The target is pyrrolidone-carboxylate peptidase from *Lactobacillus acidophilus*.

Target sequence: MKILITGFDPFGGEKINPAIEAVKKLPDEIDGHQIIKLEVPTIFYESARVVKNAIEKYQPDMVINVGQAGGRAAITPERIAINFQSGSTPDNSGKGPKEGKIEADGADGYFTQLPIKKMVTATRKAGVPSEISNSAGNYVCNHLFYELQYMRVHEFPNLKTGFIHIPFLPSQVKNGRHPSMSLSYMVKGLTASIKAAVDA

Starting minibinder: HLEQLRKKQKEISQIILDNLEAQNESFEINGYLEIFEMLVNRYDIYNGIPEDEEVKKVMEEGKERLKKQLEHLKRRLAQ

Predicted starting complex, target first:
């Protein structure tokens, strides 16, 4: 299979985003499956257009988006994308989203096609904390997750797609108030998680 | 508008039940009740639905209805 793995670019004045940094360090092949890596802009709607163009170009069997979620101590595959966006913080275009539905005619939520139970089990077996998340938030990560699901339903019915959140790097947390994970653990955990997804 | 709210809650429940039927795997009920509440709350916010006692009662009715449906589905899938 061809697997498209995406990572968000730096956001919010940060110099790095562990999502794209971990994705860059993934193997180019997992169990004979090709891994195609893509950096996506942290920009509402444009992130989805960039991924859509890559889907058309590479025709992957699976798309896995990777984003960072502060406050989490584990690698967290997401269960559901919801048809809602909000937030006043500007994205990398300098604008926040218009609060409300992402797609006016879309379902209230779309469940992942990824085998998230198997992914969590395999990640834990590799020694990396992992758990299922029931909420990807209301910002650019959930937006991309939802847009890929909407796009799957309307344009790419054979595509399997889902979203994985990773913690902060230790260098991104100050005062020890937030959990973090080393980049090497992120790569190890993501590799195990993706291997479980492609072998399901 | 309470009638429309109940109708929407049944639609949200059906999205959840359809997914679980397709997965045909064991599942934890509480996680899906949390998803139901999250989706209903977003619908309510987007549509300006007030947080009054009648709306709260409809939410609890909807959660209880879905809980019963999830319990039935879980037993059927275990057979």
């Amino acid at each position: 299979m061809k697997i498209l793995i995406t990572g968000f670019d730096p956001f919010g004045g940060e110099k790095i985003n562990p999502a794209i940094e971990a994705v860059k360090k993934l193997p180019d092949e997992i169990d004979g499956h090709q891994i195609i890596k893509l950096e996506v802009p942290t920009i509402f709607y444009e992130s989805a257009r960039v991924v859509k163009n890559a889907i058309e170009k590479y025709q992957p069997d699976m798309v896995i988006n990777v984003g960072q979620a502060g406050g989490r101590a584990a690698i967290t595959p997401e269960r559901i994308a919801i048809n809602f966006q909000s937030g006043s913080t500007p994205d990398n275009s300098g604008k926040g989203p218009k609060e409300g539905k992402i797609e006016a005619d879309g379902a209230d939520g779309y469940f992942t096609q990824l085998p998230i139970k198997k992914m969590v089990t395999a990640t834990r077996k590799a020694g990396v904390p992992s758990e299922i998340s029931n909420s990807a938030g209301n910002y650019v990560c959930n937006h991309l997750f939802y847009e890929l699901q909407y796009m799957r339903v309307h344009e790419f019915p054979n595509l399997k797609t889902g979203f994985i959140h990773i913690p902060f790097l230790p260098s991104q947390v100050k005062n020890g108030r937030h959990p973090s994970m080393s980049l090497s653990y992120m790569v190890k955990g993501l590799t195990a998680s993706i291997k479980a997804a492609v072998d399901a | 508008h309470l009638e429309q709210l109940r109708k929407k809650q049944k639609e949200i429940s059906q999205i959840i039940l359809d997914n679980l039927e397709a997965q045909n795997e064991s599942f934890e009920i509480n996680g899906y009740l949390e998803i139901f509440e999250m989706l209903v709350n977003r619908y309510d916010i987007y549509n300006g639905i007030p947080e009054d006692e009648e709306v709260k009662k409809v939410m609890e009715e909807g959660k209880e209805r879905l809980k019963k449906q999830l319990e039935h589905l879980k037993r059927r899938l275990a057979q």

All structures and effects on binding here are computed, so they are plausible estimates rather than measurements.

## Mutant 1: M38T/I45R

With M38T/I45R, the binder is predicted to bind about as tightly as the starting design. In the binder's second helix, Met38 lies against target Ile82 and Ser135, while the shorter threonine keeps only Ile82. Binder Ile45 hardly reaches target Glu99, but arginine forms a salt bridge to it. Elsewhere, a hydrogen bond to target Asn134 appears, while some contact with Phe111 and Lys117 is lost. Gains and losses may cancel, and the starting design remains the current lead.

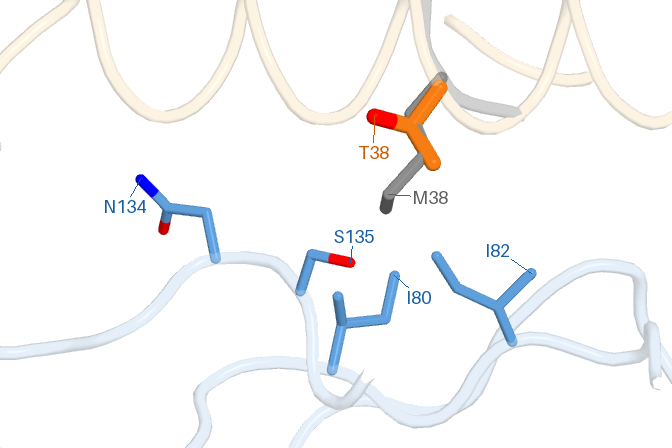
M38T is shown with the old side chain gray, the new one orange, and target Ile80, Ile82, Asn134 and Ser135 blue. The close-ups each come from a single predicted structure, whose polar contacts are dashed; only those that persist from model to model count as bonds in the text.

## Mutant 2: E25W/Y46N

The modelled interaction between the target and E25W/Y46N suffers greatly. In the current lead, loop residue Glu25 only grazes target Lys117, and Tyr46 in the second helix rests on target Gly100 and Lys101. The mutant cannot be placed reliably on the target. Either the bulky tryptophan or the loss of tyrosine packing could be responsible.

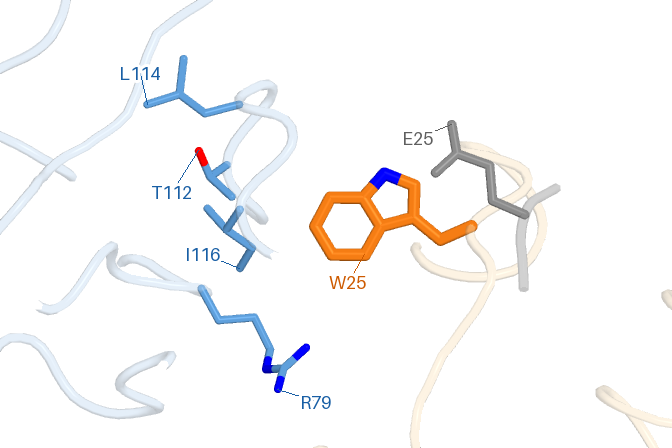
E25W is shown near target Arg79, Thr112, Leu114 and Ile116, with the old binder laid onto the new pose.

## Mutant 3: N19Y/L39K

Predicted affinity after N19Y/L39K stands far below that of the current lead. Before the change, Asn19 in the binder's first helix touches target Phe111, and Leu39 in the second meets target Ile82 and Asp108. No dependable pose emerges afterward. Burying a charge beside Ile82 may be costly, though this pair does not separate the two substitutions.

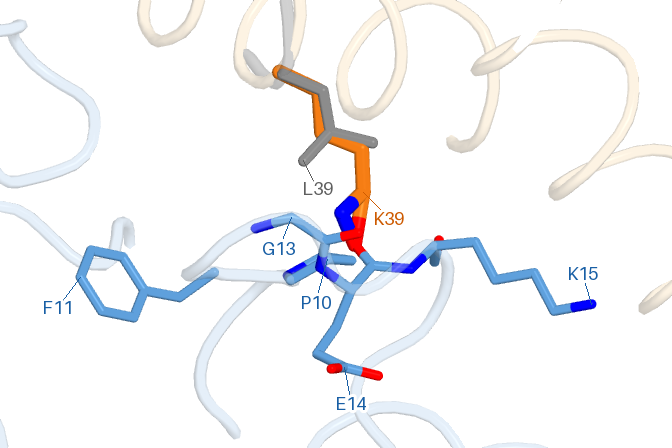
L39K is shown near target Pro10, Phe11, Gly13, Glu14 and Lys15, with the old binder superimposed on the new pose.

## Mutant 4: M38Q/R42V

Under M38Q/R42V, computed affinity moves slightly upward. Binder Gln38 keeps methionine's packing against target Ile82 and Ser135, and its amide adds hydrogen bonds to Ser135 and the Asn134 backbone. This chemistry suits a spot where a hydrophobic strand residue adjoins a polar loop.

Binder Val42 touches target Phe84 as arginine did, and binder Ile45 now joins it, although Ile16 loses contact with target Phe111. Both substitutions carry forward into the current lead.

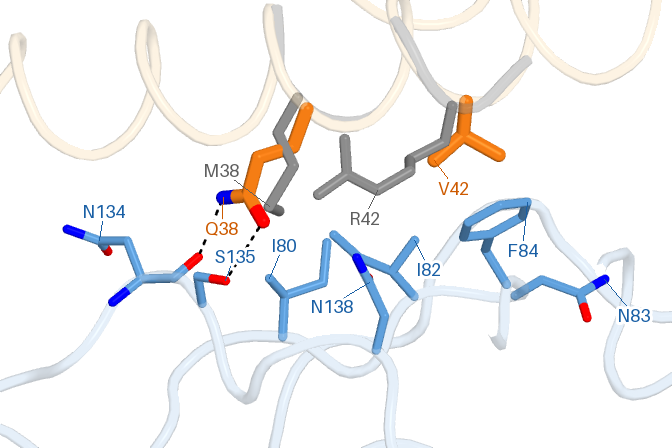
M38Q and R42V are shown with target Ile80, Ile82, Asn83, Phe84, Asn134, Ser135 and Asn138.

## Mutant 5: S26K/G31N

Once S26K/G31N is introduced, the binder is expected to hold the target far more loosely. In the current lead, loop residue Ser26 hydrogen-bonds with target Lys117, and Gly31 in the second helix sits just within reach of target Asn134. The mutant's placement is uncertain. Lysine may repel Lys117, but a cost from the asparagine cannot be excluded.

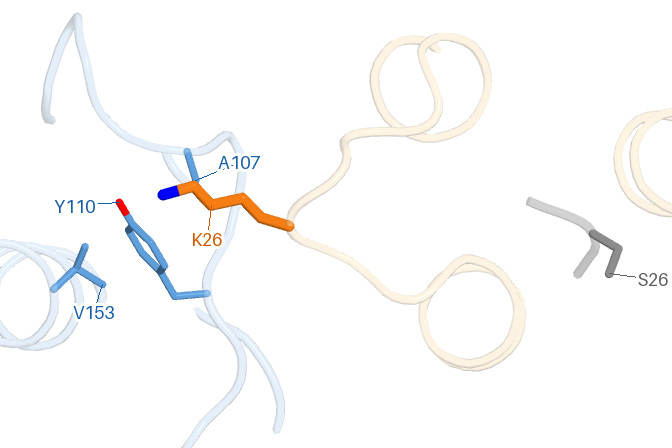
S26K is shown near target Ala107, Tyr110 and Val153, with the old binder overlaid on the new pose.

## Mutant 6: I35W

The predicted interaction with the target suffers severely under I35W. Binder Ile35, in the second helix, nestles against target Arg79, Ile80 and Asn134, whereas tryptophan yields no trustworthy arrangement. This single substitution suggests that the space fits a compact aliphatic side chain and cannot take an indole ring.

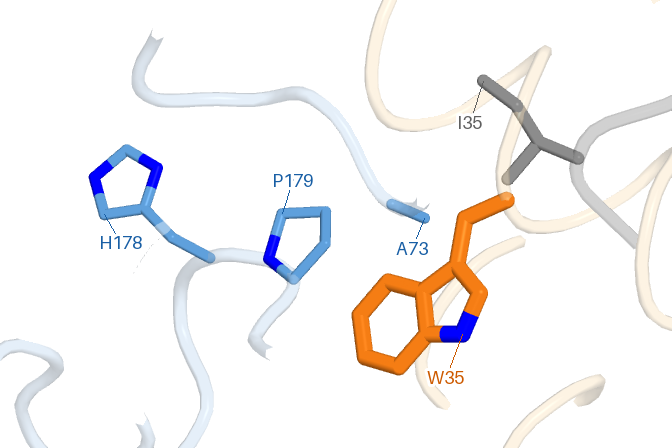
I35W is shown near target Ala73, His178 and Pro179, with the old binder laid onto the new pose.

## Mutant 7: N19Y

Computed affinity after N19Y stands below that of the current lead. Binder Tyr19 lies against target Phe111, as asparagine did, and binder Tyr46 gains contact with target Phe84. Pairing aromatic rings looks reasonable, and the contacts do not explain the decline.

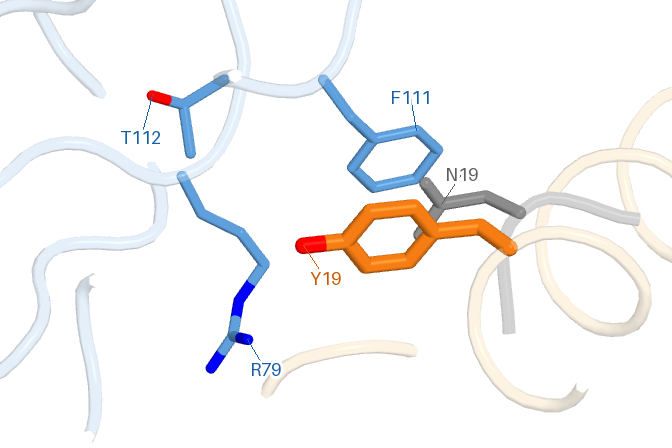
N19Y is shown with target Arg79, Phe111 and Thr112.

## Mutant 8: N19Y/Y46I

Under N19Y/Y46I, predicted affinity rises. Binder position 19 again keeps its contact with target Phe111. At position 46, tyrosine's packing against target Gly100 and Lys101 gives way to isoleucine's against Phe84 and Lys101. Binder Glu11 also comes near the like-charged target Asp108.

Since N19Y alone is unfavorable, the comparison credits Y46I, at least when Tyr19 is present. Isoleucine plausibly completes a hydrophobic cluster with binder Val42 and Ile45 around Phe84. Both substitutions enter the current lead.

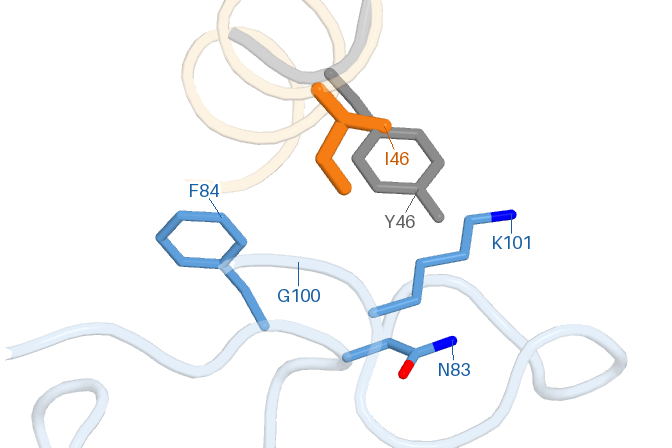
Y46I is shown with target Asn83, Phe84, Gly100 and Lys101.

## Mutant 9: G31D/Q38M

With G31D/Q38M, the binder is predicted to bind about as well as the current lead. Where glycine offered almost no contact, binder Asp31 packs against target Arg79, forms a salt bridge with it and hydrogen-bonds to Asn134. Binder Met38 still touches target Ile82 but lacks glutamine's hydrogen bonds to Asn134 and Ser135. The effects may offset each other, and the pair is not kept.

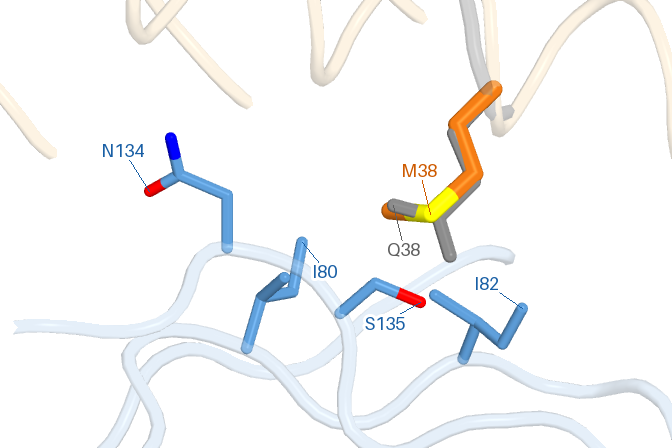
Q38M is shown with target Ile80, Ile82, Asn134 and Ser135.

## Mutant 10: Q38Y

The modelled interaction between the target and Q38Y suffers. Binder Tyr38 covers target Ile82 and Ser135 and hydrogen-bonds to Asn138, but gives up glutamine's bonds to Ser135 and the Asn134 backbone. Binder Ile46 also shifts from target Lys101 to Gly100. The rigid ring probably puts its polar group too far out to serve the same partners.

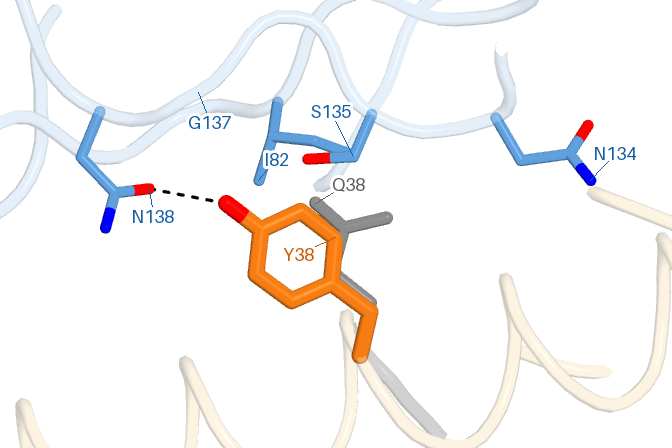
Q38Y is shown with target Ile82, Asn134, Ser135, Gly137 and Asn138.

## Mutant 11: G31D

Expected affinity after G31D stands slightly above that of the current lead. Binder Asp31 again replaces a marginal contact with a salt bridge to target Arg79 and a hydrogen bond to Asn134. Binder Ile16 and Ile35 also regain contact with target Phe111.

This design differs from mutant 9 only at position 38, which supports a small advantage for glutamine over methionine, probably through its hydrogen bonds. G31D joins the current lead.

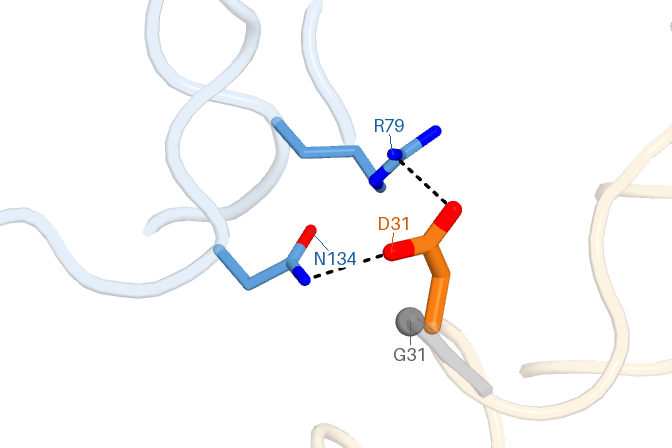
G31D is shown with target Arg79 and Asn134.

## Mutant 12: I15L

Under I15L, computed affinity hardly moves. In the current lead, Ile15 of the first helix only brushes target Asp108, Gly109 and Phe111. Leucine settles against Phe111, but binder Ile16 loses that contact, while Ser26 adds a hydrogen bond to target Lys117. One hydrophobic neighbor seems to stand in for another, and Ile15 stays.

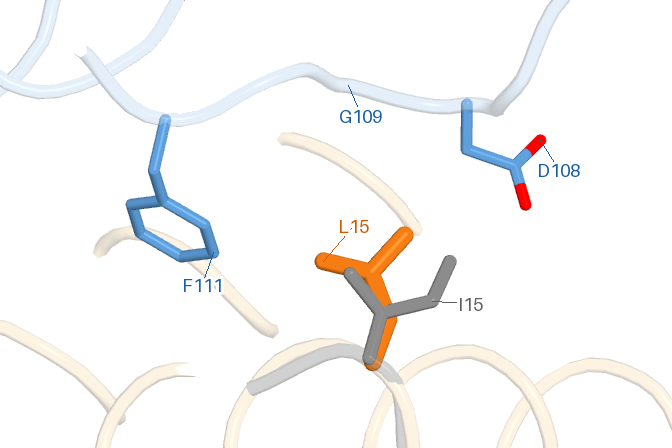
I15L is shown with target Asp108, Gly109 and Phe111.

## Mutant 13: Y19V/Y32D

Once Y19V/Y32D is introduced, the binder is predicted to bind far more loosely. Both binder tyrosines originally rest on target Phe111, and Tyr32, in the second helix, also packs against and hydrogen-bonds to target Arg79. The mutant has no reliable docking position. Aspartate could in principle pair with arginine, but removing both rings probably sacrifices too much packing. Neither substitution is tested alone.

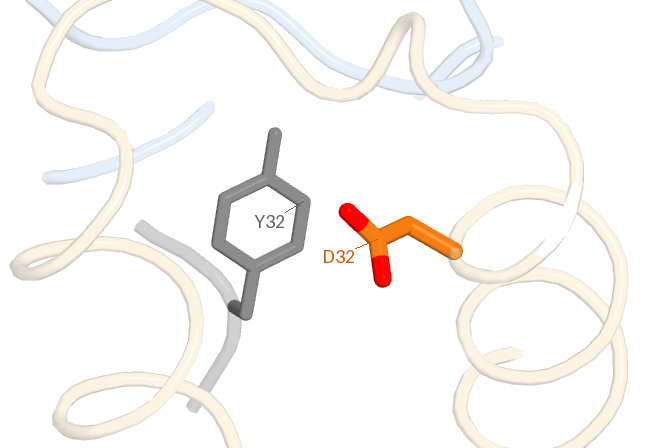
Y32D is shown with the old binder laid onto the new pose and no target residue close enough to draw.

## Mutant 14: Y19V/L39H

The predicted interaction between the target and Y19V/L39H suffers greatly. Binder Val19 still touches target Phe111, and His39 keeps leucine's contacts with target Ile82 and Asp108 while adding Ile80. Among other gains and losses, binder Ile16 leaves target Phe111 and binder Ile35 leaves target Arg79. The contacts alone do not explain so large a drop. Polar histidine may fit poorly against the isoleucines, or valine may cover Phe111 less well.

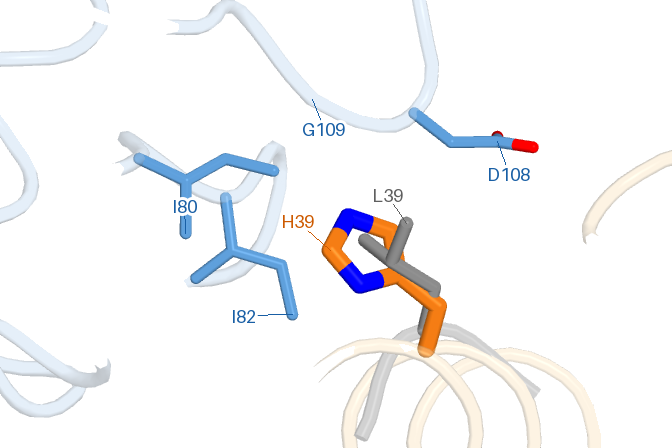
L39H is shown with target Ile80, Ile82, Asp108 and Gly109.

## What the target favors

The best design is mutant 11, which carries N19Y/G31D/M38Q/R42V/Y46I. Its interface is modelled with confidence, and it is predicted to bind far better than the starting design.

Final sequence: HLEQLRKKQKEISQIILDYLEAQNESFEINDYLEIFEQLVNVYDIINGIPEDEEVKKVMEEGKERLKKQLEHLKRRLAQ

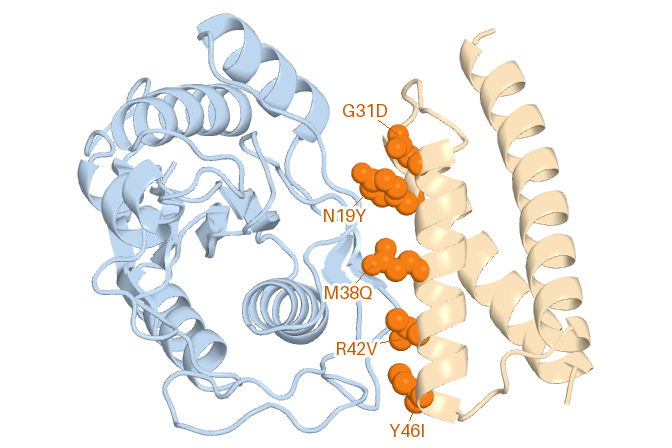
The final complex is shown with the target pale blue, the binder pale orange and side chains that differ from the start as orange spheres.

The predictions favor an interface carried mainly by the binder's second helix. Compact hydrophobic side chains suit positions 35 and 39, over target Ile80 and Ile82, and positions 42, 45 and 46, around target Phe84. Binder Ile16, Tyr19, Tyr32 and Ile35 cover target Phe111, although Tyr19 shows no benefit on its own.

Around this packing, the predictions favor matched polar groups: aspartate at binder position 31 for target Arg79, and glutamine at 38 for target Asn134 and Ser135. Binder Ser26 retains a backbone hydrogen bond to target Lys117.

The clearest things to avoid are tryptophan at binder position 35 and tyrosine at 38. Paired substitutions also argue, with less certain blame, against lysine or histidine at 39, lysine at 26, valine at 19, aspartate at 32, and tryptophan at 25 combined with asparagine at 46.